The starting design is a nanobody that sits against a helix-turn-helix domain-containing protein from Shewanella, using its three CDR loops and one face of its framework.

Starting nanobody: QVQLVESGGGLVQPGGRLRLSCAASGFIFSLYFLQWYRQSPGTERELVAAINPNGSSTDYGDSVKGRFTISRDNAKTTVYLEMNSLKPEDTATYYCSAFNSGSVYWGRGTQVTVSS

Target: MTDFGTRLRDERIKLGLSQTEFGGHGGVRKNTQSKYETNERAPDALYLAKVAKIGVDVQYVLTGEPRAEANEDVAELLAHWNRLNGAQRSILMMLITELTTNQNGFNK

Structure prediction before any mutation:
Amino acid sequence: MTDFGTRLRDERIKLGLSQTEFGGHGGVRKNTQSKYETNERAPDALYLAKVAKIGVDVQYVLTGEPRAEANEDVAELLAHWNRLNGAQRSILMMLITELTTNQNGFNK
Amino acid sequence: QVQLVESGGGLVQPGGRLRLSCAASGFIFSLYFLQWYRQSPGTERELVAAINPNGSSTDYGDSVKGRFTISRDNAKTTVYLEMNSLKPEDTATYYCSAFNSGSVYWGRGTQVTVSS
């Protein structure tokens, strides 16, 4: 649905930076940044690595799929998961499996 | 509710130092890039420093590289900006920001004035 240039622009606007300022963090001038945002030119890996350092979600920009950590519900679940031992995780996975296969019922 | 509260600003002589703090609450701090921005009257806001969620990677604006250090303490949900060798051009309102692809939050700012 959205394209690469639009997603890159979205990230820049969320950061509150002009094309000049944002492009500078990526090592490019305003005109080049504008061409990336309109899909006239594709950035290279070095540019993407630089903007990743200021918080750009490069996975989202490239694929449209945000990193899992951008979803706070998923990240909170993972934080709880990391506190569990192996036995606790096994019990939790059994419960999750039951809940996701029988939403409103209990089957033996 | 989300809160980002900056402190540590003030008046300082050229060559001096300050340490800014930003206390955060209302979101999962360890998931966010933390950033310091600044803005002087009549200028565009600039990104001064950024630090990734676990603190292993930092980035700085060219004008402050080598003089400023960003750090974070995830246990205290606080991000810091250590400012050394301050110059009159560092005079600005400094803003704390928390960012990821899904959300951005801003503090209200703290004033830093370096008088020549």

Every structure and binding verdict here comes from computation rather than experiment. Residues are numbered sequentially along each chain, not by an antibody scheme.

The binder's I28, L31 and Y32, in CDR1, lie along the target helix bearing E72, A75 and E76. Binder residues F33, Q35, L47, A50 and D59 surround target I54, while framework residues reach target L15 through S18, E21 and H25. In CDR3, F99 rests on target K14, L15 and G55, and S101 meets target E11, K14 and D57.

What happens when F goes to L at position 27, in CDR1? The candidate ranks worse than the start. F27 only grazes target E72, yet with leucine the nanobody cannot be placed reliably. The ring may support the shape of the loop, a role that target contacts would not reveal.

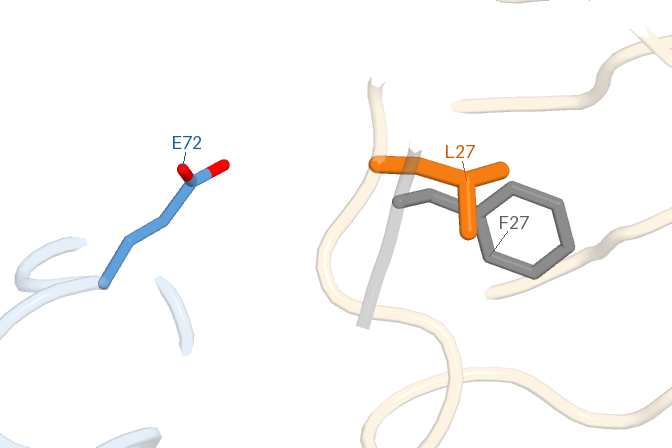
The F to L swap at position 27 near target E72, with the old side chain gray, the new one orange and the target blue. Only one of the repeated predictions is pictured each time, with dashes for its possible hydrogen bonds; only those that persist from model to model count as bonds in the text.

How does D to S at position 59, in CDR2, fare? It brings a large predicted loss. D59 lies against target K53 and I54, and the serine version has no dependable pose. Serine is shorter and uncharged, so it may give up both packing and an attraction to the lysine.

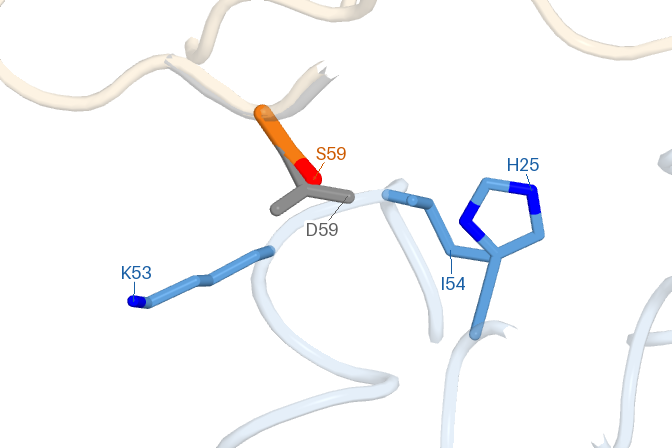
D to S at position 59, overlaid on the earlier pose, with target H25, K53 and I54.

What about F to M at position 33, in CDR1, with D to T at position 59? The modelled interaction gets far weaker. F33 covers target I54 and G55, so both swaps disturb the cluster around I54, replacing a flat ring and an acid. The resulting placement is uncertain, and the loss cannot be divided between them.

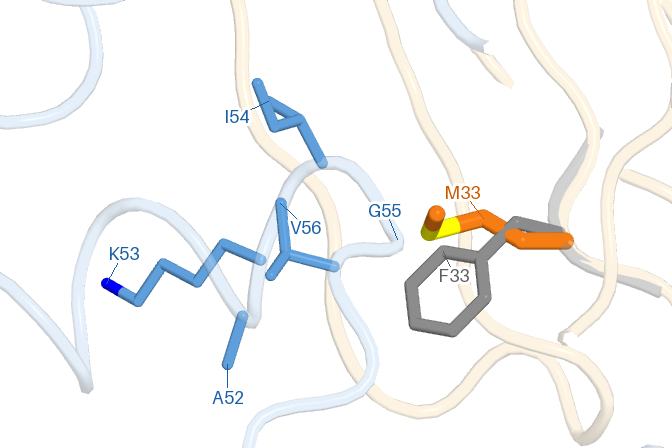
F to M at position 33, overlaid on the earlier pose, with target A52 through V56.

Does S to Y at position 101, in CDR3, change the ranking? It is predicted to improve binding, and this candidate becomes the best design so far. Serine hydrogen-bonds to target E11 and touches target D57. Tyrosine gives up the E11 bond, keeps the backbone hydrogen bond to target K14, and spreads over target G55, V56, D57, R67 and A70. Elsewhere, binder Y105 gains a hydrogen bond to target E72, while binder Y32 stops packing against that glutamate. The broad ring probably helps by covering surface that serine cannot reach.

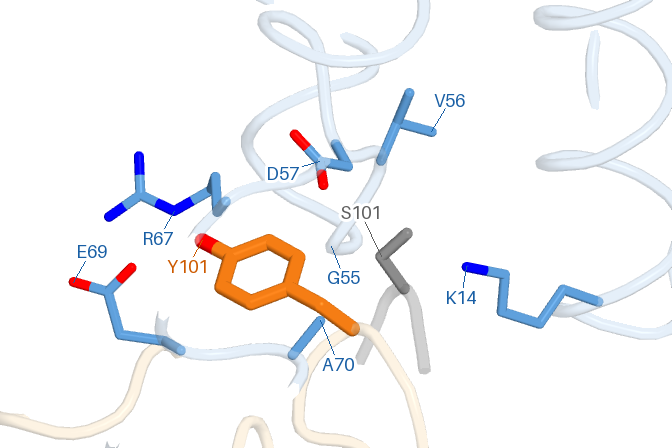
S to Y at position 101, with target K14, G55, V56, D57, R67, E69 and A70.

What follows from L to Y at position 31, in CDR1, plus N to Q at position 100, in CDR3? The pair ranks far worse. L31 now rests on target A75 and A79, and N100 skims target E69, A70 and E72. Both replacements are larger and could crowd this helix, though no trustworthy pose emerges to show whether either does.

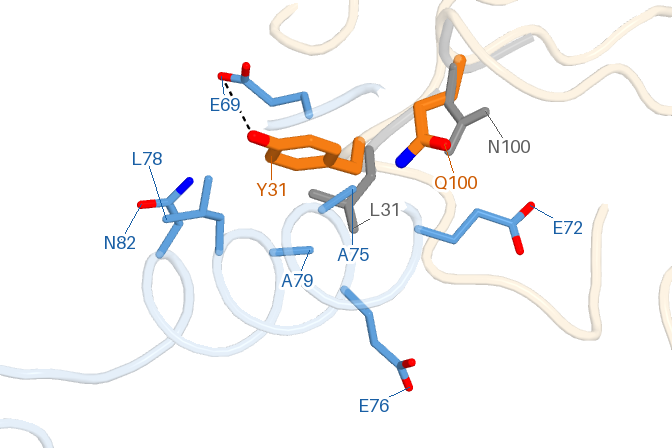
L to Y at position 31 and N to Q at position 100, with target E69, E72, A75 and A79.

How do F to L at position 99 and Y to S at position 101 perform together in CDR3? They are computed to be unfavorable. Leucine still touches target K14, L15 and G55. Serine gains a hydrogen bond to target D57 but leaves target G55, V56 and R67, and binder L47 loses a backbone hydrogen bond to target H25. The missing tyrosine packing is a plausible cause, though this pair alone cannot establish it.

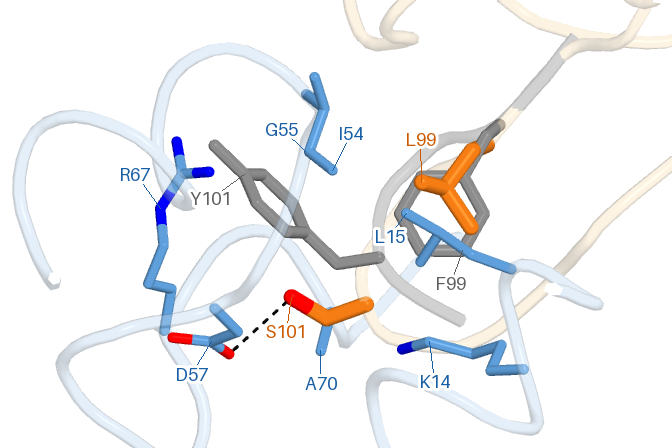
F to L at position 99 and Y to S at position 101, with target K14, L15, G55, D57 and R67.

What does S to W at position 57, in CDR2, do? It is predicted to impair binding severely. The binder's serine only brushes target K53, and with tryptophan the pose becomes doubtful. This edge of the interface may lack room for so large a ring.

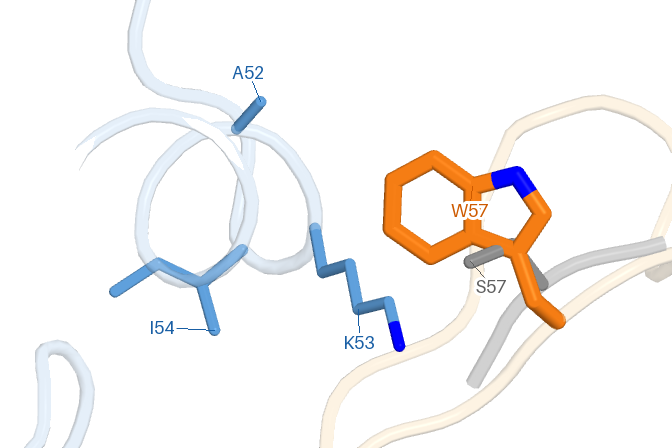
S to W at position 57, with target A52, K53 and I54.

Where does Q to G at position 35, in CDR1, with S to A at position 57, rank? It falls far below the best design so far. Q35 hydrogen-bonds to the backbone of target I54, which glycine has no side chain to do. That seems more costly than altering a faint touch on target K53, but the swaps are not separated and the new pose is unreliable.

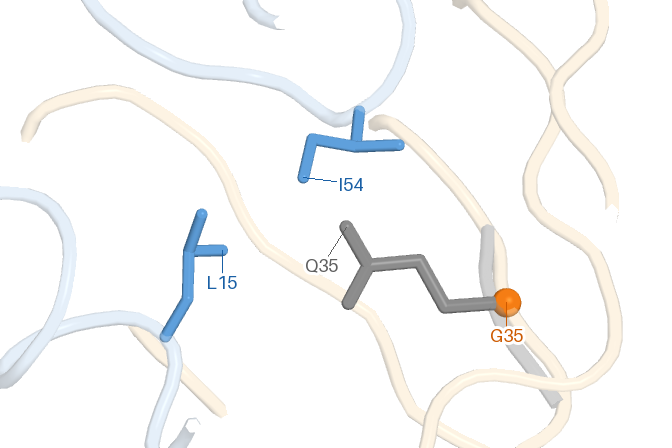
Q to G at position 35, overlaid on the earlier pose, with target L15 and I54.

What comes of L to M at position 31? Predicted binding stays about the same, so the swap is not kept. The longer, flexible methionine retains target A75 and A79 and also reaches target L78, while binder N100 gains a hydrogen bond to the backbone of target E69. Added contacts do not always bring a better ranking.

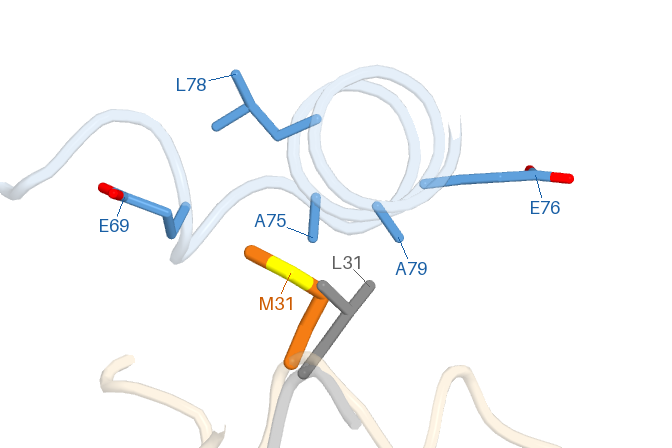
L to M at position 31, with target E69, A75, E76, L78 and A79.

How does F to L at position 99 fare alone? The modelled interaction gets stronger, and L99 joins Y101 in the best design so far. Of the phenylalanine's target partners, K14, L15 and G55, leucine keeps only G55 here. However, binder V104 now rests on target K14, and binder N100 bonds to the backbone of target E69. A smaller hydrophobic side chain may let CDR3 settle more comfortably. The result also points to serine at position 101 as the liability in the earlier pair.

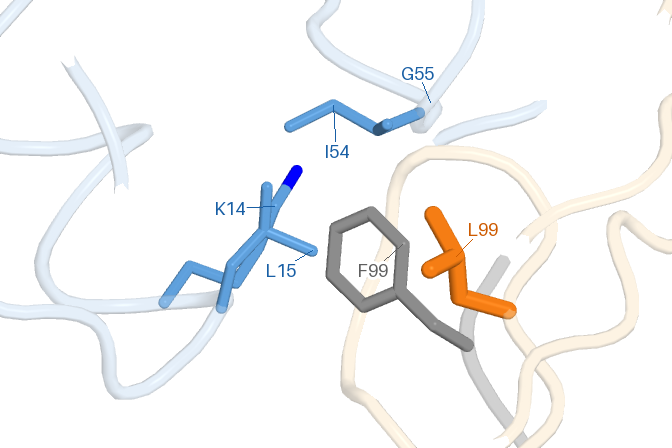
F to L at position 99, with target K14, L15, I54 and G55.

What if L to M at position 31 now comes with N to D at position 54, in CDR2? The result is a predicted gain, and both swaps are carried forward. Leucine at this stage touches only target A79, whereas methionine spans A75, L78 and A79, a nonpolar patch suited to its side chain. Binder position 54 makes no lasting target contact before or after. Since methionine made little difference earlier, the gain could reflect the aspartate, the presence of L99, or the combination.

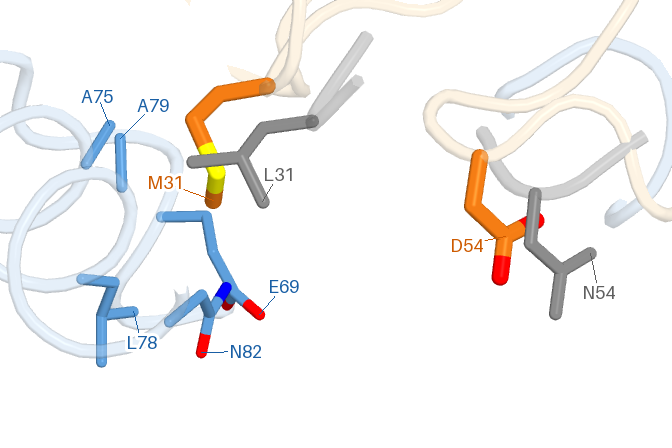
L to M at position 31 and N to D at position 54, with target A75, L78 and A79.

Does L to M at position 34, in CDR1, matter? The ranking hardly moves, and leucine stays. Neither side chain has a steady hold on the target, although binder Y101 loses a contact it has picked up with target E69. One hydrophobic residue can apparently stand in for the other here.

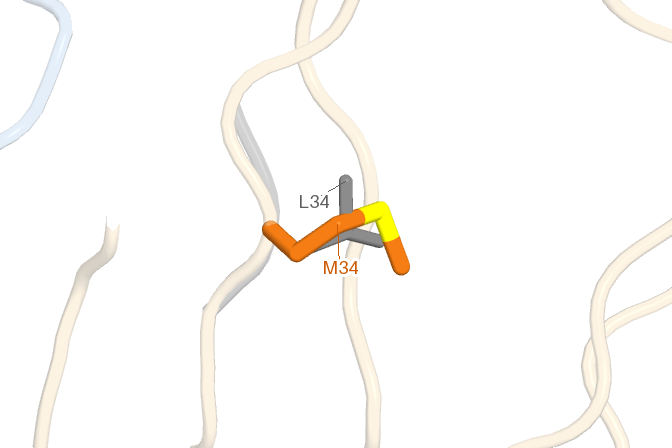
L to M at position 34, with no target residue near enough to draw.

What is the effect of S to A at position 103, in CDR3? It is computed to be strongly unfavorable. Serine just reaches target E72, alanine makes no persistent contact, and binder Y101 again loses target E69. These small changes do not explain so large a drop. The hydroxyl may help organize the loop.

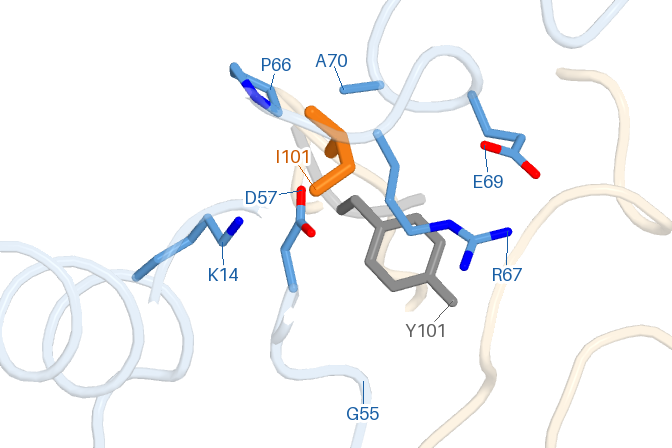
F to L at position 33 is not drawn in this view of Y to I at position 101, overlaid on the earlier pose with target K14, G55, D57 and R67.

That comparison is preceded by another on the same design: how does F to L at position 33, with Y to I at position 101, fare? It ranks far worse. F33 covers target I54 and G55, and Y101 stretches from target G55 to A70. Smaller, branched side chains probably cannot cover the same surfaces, but the pose is uncertain and neither swap is isolated. Like the alanine at position 103, this pair is set aside.

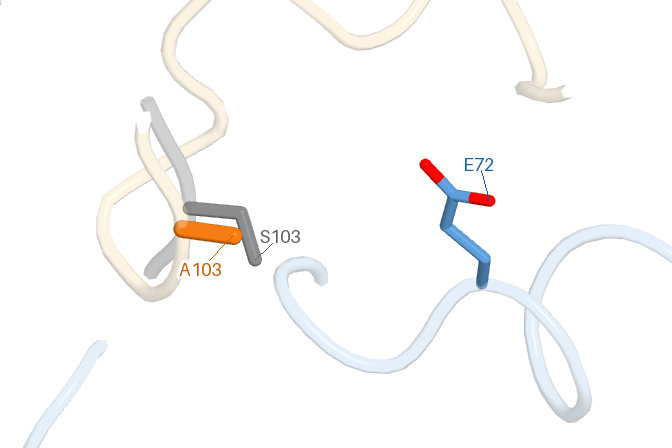
S to A at position 103, with target E72.

How does D to F at position 59 compare? The modelled interaction weakens sharply. D59 by now hydrogen-bonds to target H25 as well as touching target K53 and I54. Phenylalanine offers neither that bond nor a charge, and gives no settled pose. Together with the serine result, this suggests a preference for aspartate's particular size and polarity.

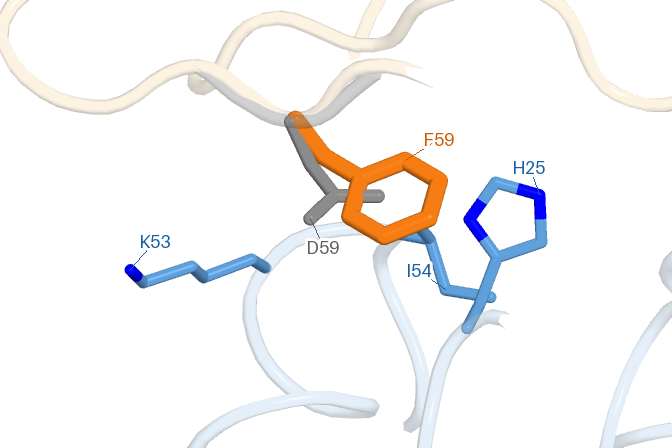
D to F at position 59, overlaid on the earlier pose, with target H25, K53 and I54.

What does Y to S at position 101 do by itself? It produces a large predicted loss. Serine keeps the backbone bond to target K14 and the contact with target A70, and hydrogen-bonds to target D57, but abandons target G55, V56, R67 and E69. Binder N100 and Y105 lose their bonds to target E69 and E72, and binder M31 leaves target A79. New contacts from binder L99 to target L15 and binder N100 to target K14 do not compensate. The tyrosine appears to position its neighbors as well as cover surface.

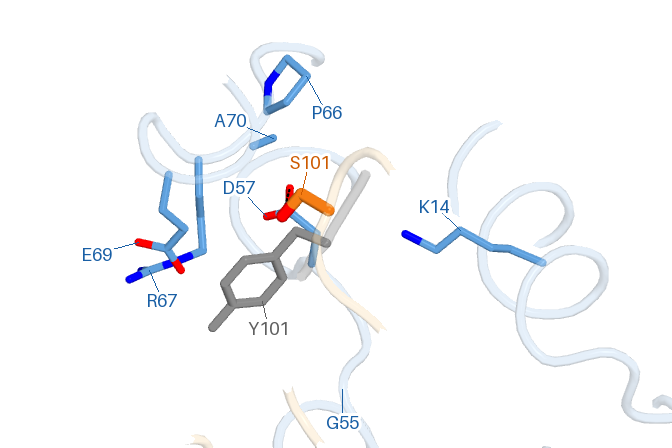
Y to S at position 101, with target K14, G55, D57, R67, E69 and A70.

What happens with N to Y at position 100 and V to G at position 104, both in CDR3? They are predicted to impair binding greatly. The swaps remove the amide that bonds to the backbone of target E69 and the valine that rests on target K14. Added bulk or a looser loop could be responsible, but no reliable placement is available to tell.

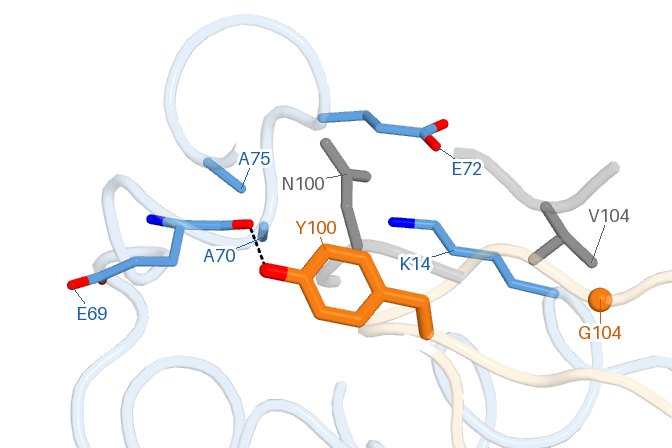
N to Y at position 100 and V to G at position 104, with target K14, E69, A70 and E72.

How does Y to R at position 101 rank? It comes out far worse. The tyrosine lies across a mixed patch that includes the target's acidic D57 and E69 and its basic R67. Arginine might pair with the acids, but it lacks the aromatic ring and could be repelled by R67. With the pose unresolved, this remains an inference.

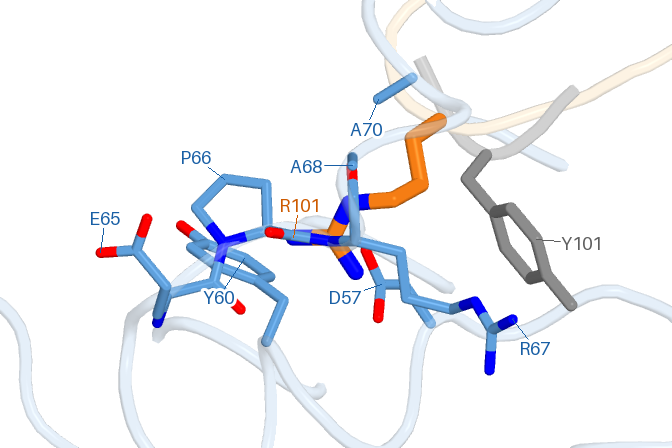
Y to R at position 101, overlaid on the earlier pose, with target D57, E65, R67 and A70.

The best design overall carries L to M at position 31, N to D at position 54, F to L at position 99 and S to Y at position 101. It ranks far better than the start, and its interface is predicted with confidence.

Final nanobody: QVQLVESGGGLVQPGGRLRLSCAASGFIFSMYFLQWYRQSPGTERELVAAINPDGSSTDYGDSVKGRFTISRDNAKTTVYLEMNSLKPEDTATYYCSALNYGSVYWGRGTQVTVSS

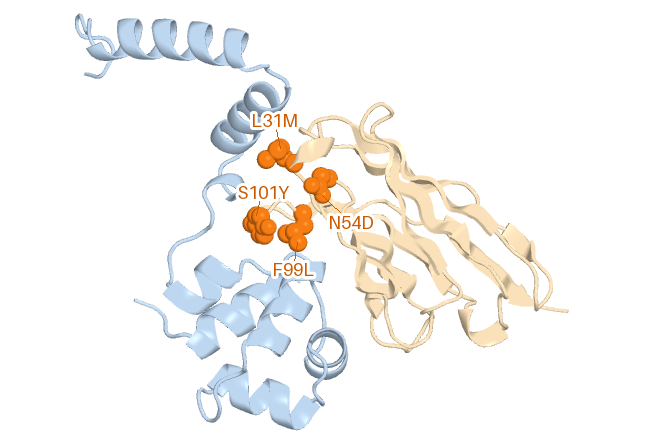
The final complex, with the target pale blue, the binder pale orange and the side chains that differ from the start as orange spheres.

Against this target, the predictions favor a CDR3 built around tyrosine at position 101, lying across target G55 to D57, R67, E69 and A70. They prefer leucine to phenylalanine at position 99, which finally touches target K14 and G55. Around these, binder N100 bonds to the backbone of target E69, V104 rests on target K14, and Y105 bonds to target E72.

They also favor preserving the cluster around target I54: the binder's aromatic F33, the amide of Q35, nonpolar L47 and A50, and aspartate at position 59. Methionine at position 31 fits the target's A75, L78 and A79 patch, though its predicted gain appears only alongside binder D54. The binder's Y32, Y37 and E44 supply further hydrogen bonds, with no alternatives tested.

The predictions disfavor serine or arginine at binder position 101, serine or phenylalanine at 59, and tryptophan at 57. Swaps at 33, 35, 100 and 104, and tyrosine at 31, rank far worse but are tested only in pairs. Even F27 and S103, which scarcely meet the target, are predicted to be better kept than trimmed to leucine and alanine.